A tyrosine on a β-strand, within reach of both a strand and a helix of the starting minibinder, marked the site on the target, a PHP domain-containing protein from Micrococcales. All structures and binding effects described here were computed, and none was measured experimentally.

Target sequence: MASAPVIDLHTHSNHSDGTQSPGDVVRSASQAGLDVVALTDHDVASGWAEADAVASEVGLLLVPGIEVSCKTTLGISVHMLAYRPDPLSAAFLGSMEQVREFRADRLRRQVDLLRKDGFRVELGEMLAHAQPGATLGRPHLADALVRAGHFANRDEAFAQILGAGKPYYLPVDAPDPVDVVQMIRAAGECP

Starting binder (65 residues): NRSDRNVFWKLPGPEQEGTEPELRALKEKLESLGAPVFVAEETDQEVLEKIMEVERKIAEERRRQ

Computed backbone of the complex, before any changes:
């Protein structure tokens, strides 16, 4: 007997924090009995095409989305979910690229700090293990440290050195949420 | 193009005590810009229903053109 629809509007693939490909996120959702899933990777839309193809194949409704990194003028981190944005909007693409540059800068600084203190980690190794174009963050740094044998798993790395308040936590800059929304709504997005 | 401005936004819940007024002010500001905004307490079903309503209206407009 059919029940209410099963919906999950906040998921990640290996194009950001998750471990599954965009297609496998959708297949797993279908196998788990979901009727609707949104793919909402951090600051990228690069997984949408693969997710959509698999959703069509398995008959699942896909909501394309992005988890947009923002910070208010008071310094409060606000990660907003954007559903059905136009991935060709020049303003939106520029905002996401800016965030990815901030994240890359923070990551380079984190790697430098860790290497100075004797941890075996290299940005090139991290990039080689990541999905091309993925939004990289602390989970990927944790994975690199695990691969090098410094920690048993992600949770240990976060608990000891990468979590908030730990020695190698560094904040990341991000645009103001009002500015992001205004840019997307402005006329003349692309001549 | 007014249809490109119907991106739906969902705000996070308060992560620390005392941030609710700032999140409320943000919601109000985004709404004043005309953005469809959901708060963390709204369910995935409520969000989806609104998205589907707008998609239906867009499809109707396309058929008229």
């Amino acid at each position: 007997m059919a029940s209410a629809p099963v919906i999950d509007l906040h998921t990640h693939s290996n194009h950001s924090d998750g471990t599954q490909s965009p297609g496998d996120v959708v297949r797993s959702a279908s196998q788990a009995g979901l009727d609707v899933v949104a793919l909402t990777d951090h600051d990228v839309a690069s997984g949408w095409a693969e997710a959509d193809a698999v959703a069509s194949e398995v008959g699942l409704l896909l909501v394309p989305g992005i988890e947009v990194s923002c910070k208010t003028t008071l310094g409060i981190s606000v990660h907003m979910l954007a559903y059905r944005p136009d991935p060709l909007s020049a303003a939106f693409l520029g905002s996401m690229e800016q965030v990815r540059e901030f994240r890359a800068d923070r990551l380079r600084r984190q790697v430098d700090l860790l290497r100075k203190d004797g941890f075996r980690v290299e940005l090139g190794e991290m990039l080689a293990h990541a999905q091309p174009g993925a939004t990289l963050g602390r989970p990927h740094l944790a994975d690199a440290l695990v691969r090098a044998g410094h920690f048993a798993n992600r949770d240990e790395a976060f608990a000891q050195i990468l979590g908030a308040g730990k020695p190698y936590y560094l904040p990341v800059d991000a645009p103001d949420p009002v500015d992001v929304v205004q840019m997307i709504r402005a006329a003349g997005e692309c001549p | 193009n007014r249809s490109d401005r119907n991106v739906f936004w969902k705000l996070p819940g308060p992560e620390q005590e005392g941030t609710e007024p700032e999140l409320r002010a943000l919601k109000e500001k985004l709404e004043s810009l005309g953005a469809p905004v959901f708060v963390a307490e709204e369910t995935d079903q409520e969000v989806l229903e609104k998205i589907m309503e707008v998609e239906r209206k867009i499809a109707e407009e396309r058929r008229r053109q």

Each candidate was compared with the baseline, the best design up to that point. The first carried binder mutations S3A, W9R and D44Q. S3 had no steady contact, W9 lay in a hydrophobic patch (target V68, M80, A82, V181, I184), and D44 touched target I7 and L9 near the like-charged D8. Predicted affinity was far lower. The binder strand shifted, so that V7 replaced F8 opposite target Y83 and R9 paired with target L81. A3 reached target R185, and Q44 hydrogen-bonded to the target backbone. Removing tryptophan from the patch may have been costly.

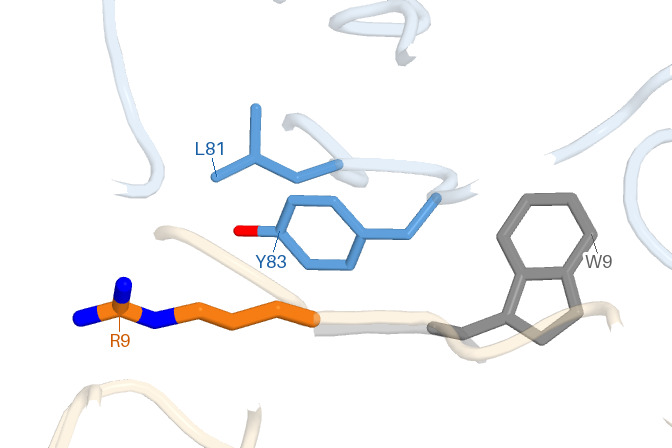
W9R (old side chain gray, new orange) with target L81 and Y83 (blue), the old binder laid onto the new pose. Dashes in these pictures mark polar contacts in a single prediction; the text goes by what most predictions agree on, which may be fewer bonds.

T19V, D44E and L48F changed residues touching target I76, I7/L9 and I7/V36, respectively. The candidate underperformed badly in silico. V19 stayed on I76, E44 remained near target D8, and F48 also reached target L61. Charge repulsion or aromatic bulk may have contributed.

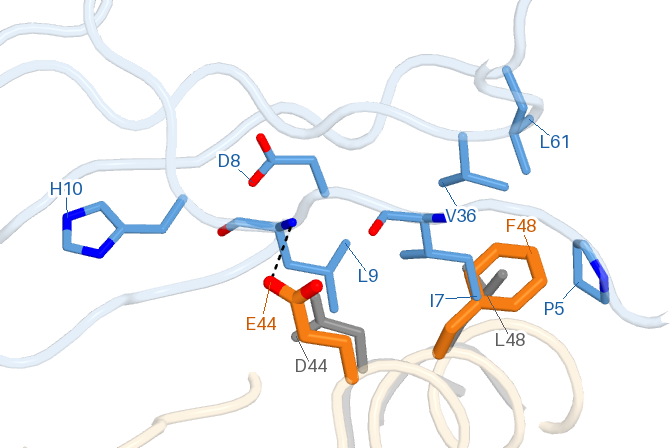
L48F and D44E with target I7, D8, L9, V36 and L61.

L26F, A35D and M52I came next. L26 rested on target V78 and P177, while A35 grazed target V181 and R185, and M52 target L61. The predicted effect was strongly negative, and the binder could not be placed reliably. Phenylalanine may have crowded the helix contact.

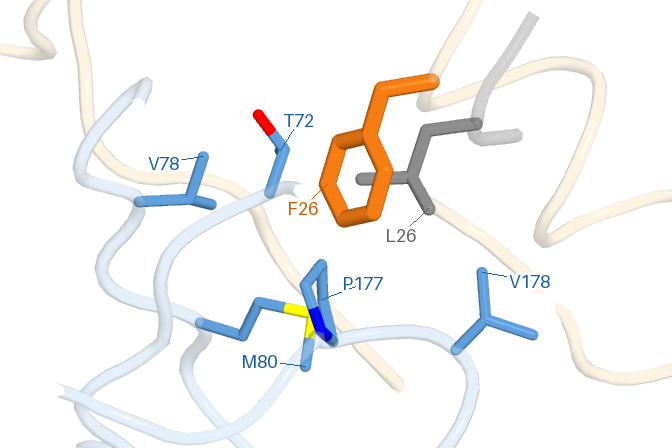
L26F with target V78, M80 and P177.

R5V, F8Y and G34V were combined. F8 paired with target Y83, R5 skimmed target R185, and the G34 backbone hydrogen-bonded to R185. The set was predicted to be highly deleterious. No dependable pose emerged, perhaps because valine could not adopt glycine's loop geometry.

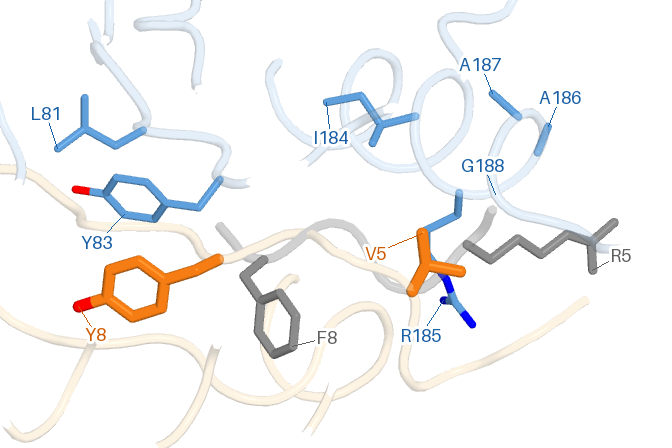
F8Y and R5V with target L81, Y83 and R185.

F8W, L23M and L48K altered the contact with target Y83, a faint one with target V78, and the packing on target I7 and V36. Predicted affinity fell sharply. The pose was uncertain, but a charge at position 48 plausibly suited its nonpolar partners poorly.

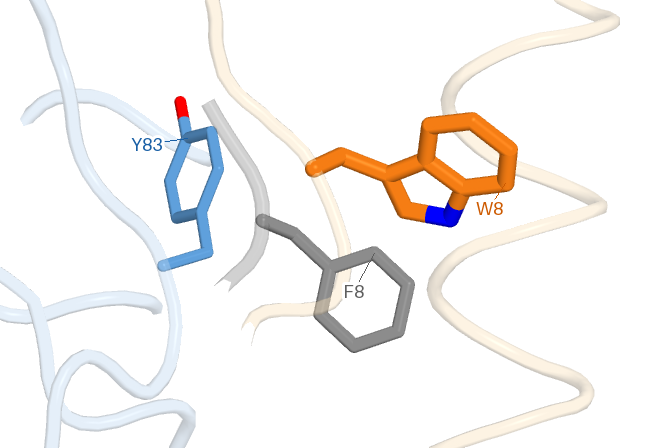
F8W with target Y83.

In R5M, T19W and L30K, the original residues grazed target R185, lay on target I76, and covered target V178 and V181, respectively. This candidate greatly underperformed in silico and gave no reliable complex. Lysine against the valines was one likely liability.

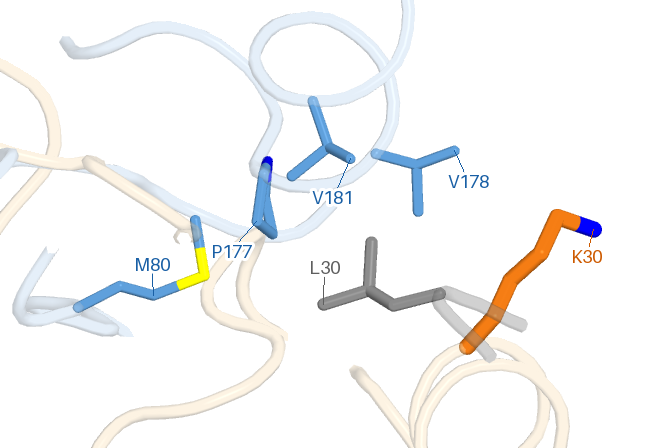
L30K with target V178 and V181, the variant laid onto the earlier pose.

K10G, D44P and L48Y replaced residues contacting target L81, I7/L9 and I7/V36. The predicted effect was large and negative. G10 kept its backbone bond but lost its packing, and Y48 extended to target L61. P44 lost the hydrogen bond to target L9, probably because proline has neither an amide hydrogen nor a polar side chain.

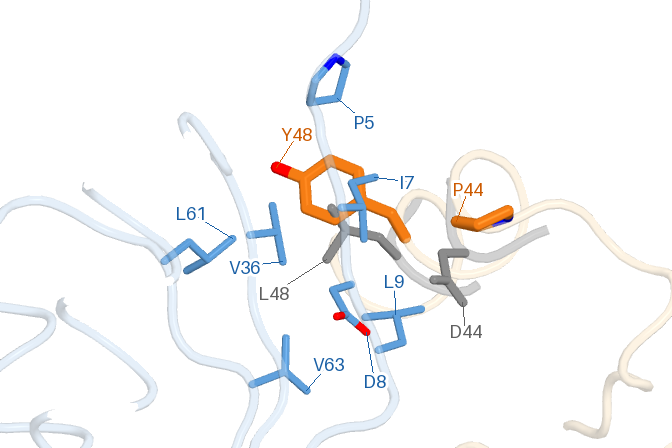
L48Y and D44P with target I7, L9, V36 and L61.

L23I, A35W and M52E changed residues at the fringes of target V78, V181/R185 and L61. Predicted affinity was much lower. I23 and W35 nevertheless packed more fully on their partners and E52 remained marginal, so the contacts did not explain the loss.

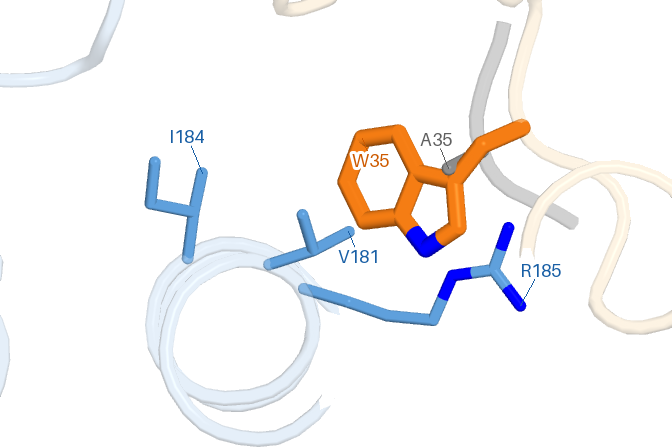
A35W with target V181, I184 and R185.

L23I was then joined by L48R and M52L. L48 had packed on target I7 and V36, while L23 and M52 only brushed target V78 and L61. The combination was predicted to be strongly deleterious, with no trustworthy pose. As with lysine, a charge at position 48 was suspect.

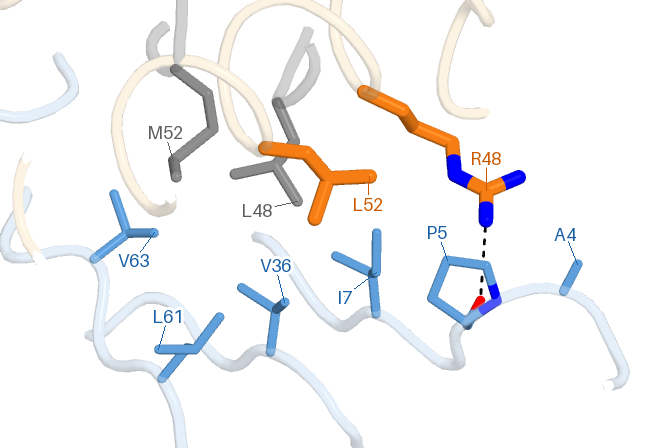
L48R and M52L with target I7, V36 and L61.

E22K, L33S and Q45N affected contacts with target L74/I76, Q182/R185 and I7, respectively. The candidate underperformed by a wide margin in silico. Its placement was unresolved, leaving lost packing at position 33 as only one possible cause.

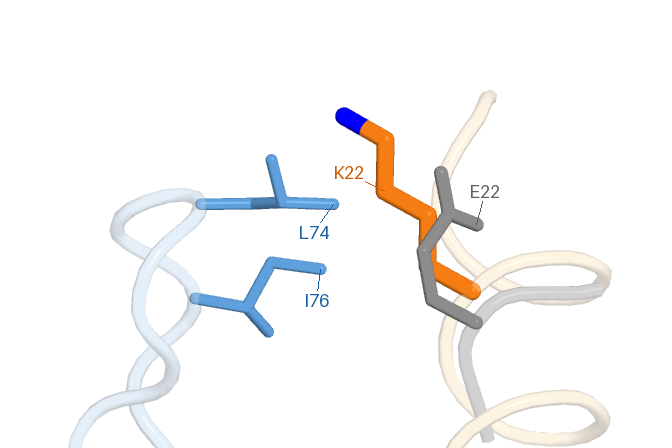
E22K with target L74 and I76.

S3A, K10L and T19V followed. S3 lacked a stable partner, K10 paired with target L81, and T19 lay on target I76. Predicted affinity was higher, and this candidate became the baseline. The strand shifted as in the first candidate: V7 paired with target Y83, W9 moved to target L81, and L10 packed on target V78 and M80. A3 touched target E189, and V19 retained I76. Leucine probably suited this new nonpolar setting better than lysine would, although its effect was not isolated.

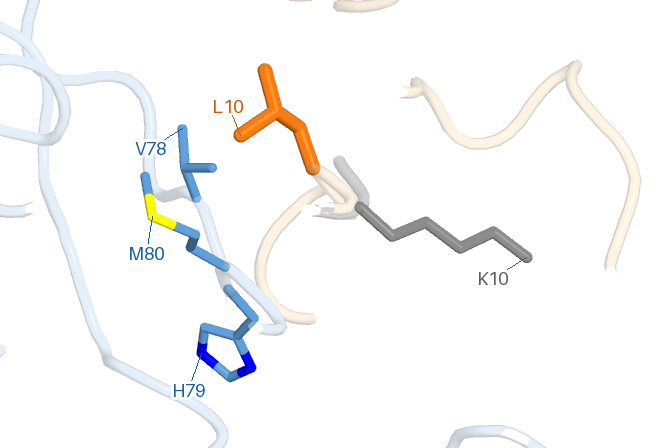
K10L with target V78, H79 and M80, the old binder laid onto the new pose.

W9R, Q16E and D44Q were added to that baseline. W9 now touched target L9, L81 and Y83, Q16 bonded to the target S77 backbone, and D44 lay on target I7 and L9. The candidate outperformed the baseline in silico and replaced it. R9 kept the pairing with L81, E16 added packing on target I76, and Q44 hydrogen-bonded to the I7 and L9 backbone without placing a charge beside target D8. W9R and D44Q had fared poorly in the first candidate. Here, tryptophan had already left the hydrophobic patch and L10 supported the shifted strand, which may explain the difference.

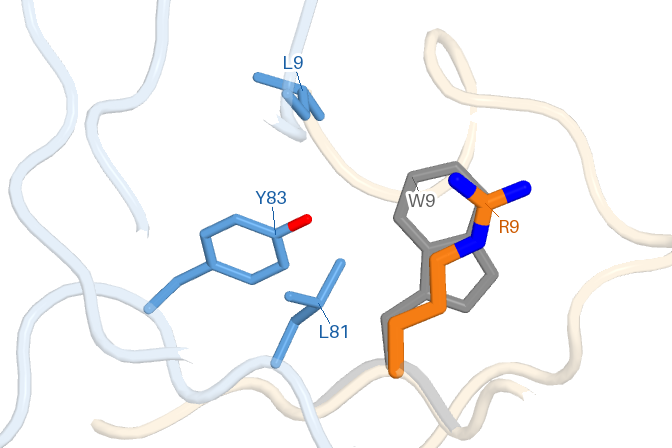
W9R with target L9, L81 and Y83.

R9Y, L10Y and E16L changed residues on target L81, V78/M80 and I76/S77. The predicted effect was severely negative. All three new residues made only glancing contact, and binder L11 lost its packing on target H79 and L81. Adjacent tyrosines may have been too bulky for close strand pairing.

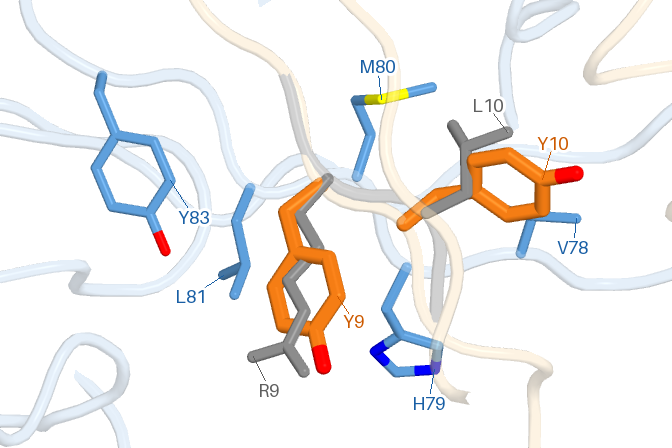
R9Y and L10Y with target V78, H79, M80, L81 and Y83.

E22Y, L26M and V47R replaced residues packed on target I76, P177 and L9/Y83. Predicted affinity dropped steeply. Y22 added target L74 and M26 kept P177, while R47 traded packing on Y83 for a hydrogen bond. That polar exchange may have been unfavorable.

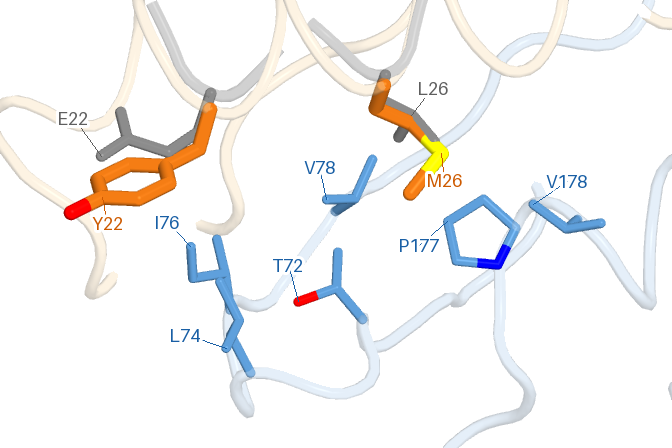
L26M and E22Y with target L74, I76 and P177.

K29E, Q44N and Q45M were tested together. K29 lay on target V178, Q44 bonded to target I7 and L9, and Q45 grazed target A4 and I7. The set was predicted to be neutral and was not retained. E29 loosened from V178 and N44 lost the L9 bond, losses perhaps offset by M45 packing on target P5 and I7.

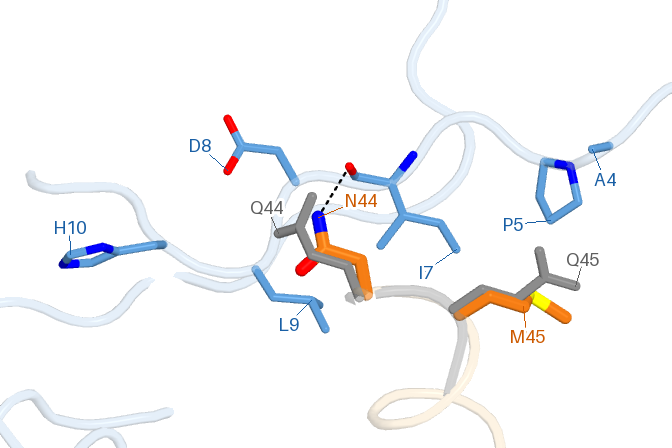
Q44N and Q45M with target P5, I7, D8 and L9.

R2F, L10I and E15V altered contacts with target G188/C190, V78/M80 and Y169. Predicted affinity was essentially unchanged, and the baseline stood. F2 made little contact, I10 kept leucine's partners, and V15 exchanged a hydrogen bond to Y169 for added packing on target A164. Isoleucine apparently served much as leucine had.

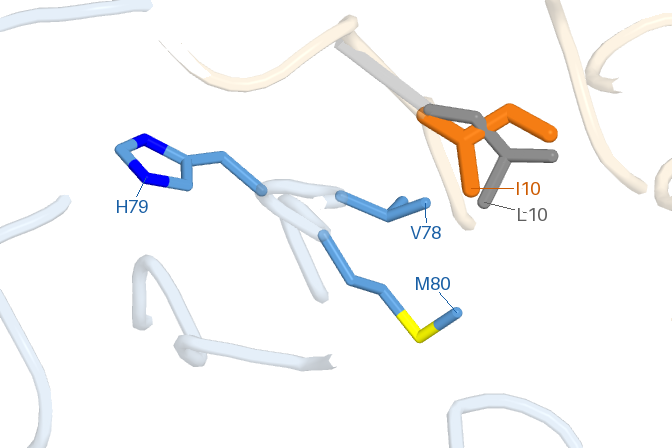
L10I with target V78, H79 and M80.

The best design carried S3A, W9R, K10L, Q16E, T19V and D44Q. It outperformed the start in silico and had a confidently predicted interface.

Final binder: NRADRNVFRLLPGPEEEGVEPELRALKEKLESLGAPVFVAEETQQEVLEKIMEVERKIAEERRRQ

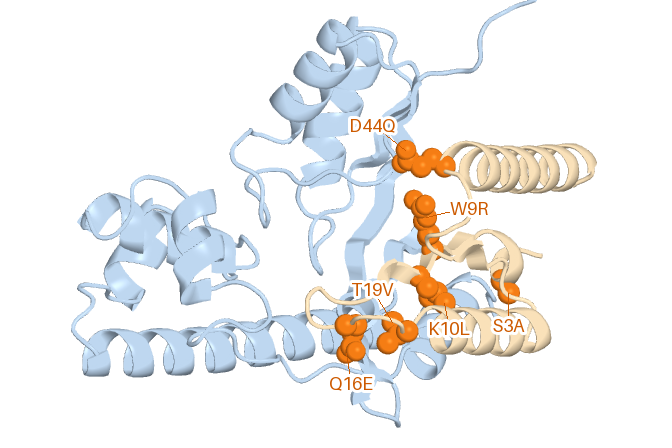
The final complex, with the target pale blue, the binder pale orange and side chains differing from the start as orange spheres.

Overall, the predictions favored a binder strand whose positions 7, 9, 11 and 13 paired with the backbone of target Y83, L81, H79 and S77. In that register, aromatic F8 occupied the patch formed by target M80, A82, V181 and I184, and position 10 suited leucine or isoleucine against target V78 and M80. Position 44 appeared to prefer a neutral amide beside target D8. The best design also kept aliphatic L26 and L30 on target P177, V178 and V181, V47 and L48 on target L9, Y83, I7 and V36, and an E55 salt bridge to target R84. The predictions argued against charges at binder positions 30, 47 and 48, added aromatic bulk at 10, 26 and 48, and proline at 44, though each was tested only alongside other mutations.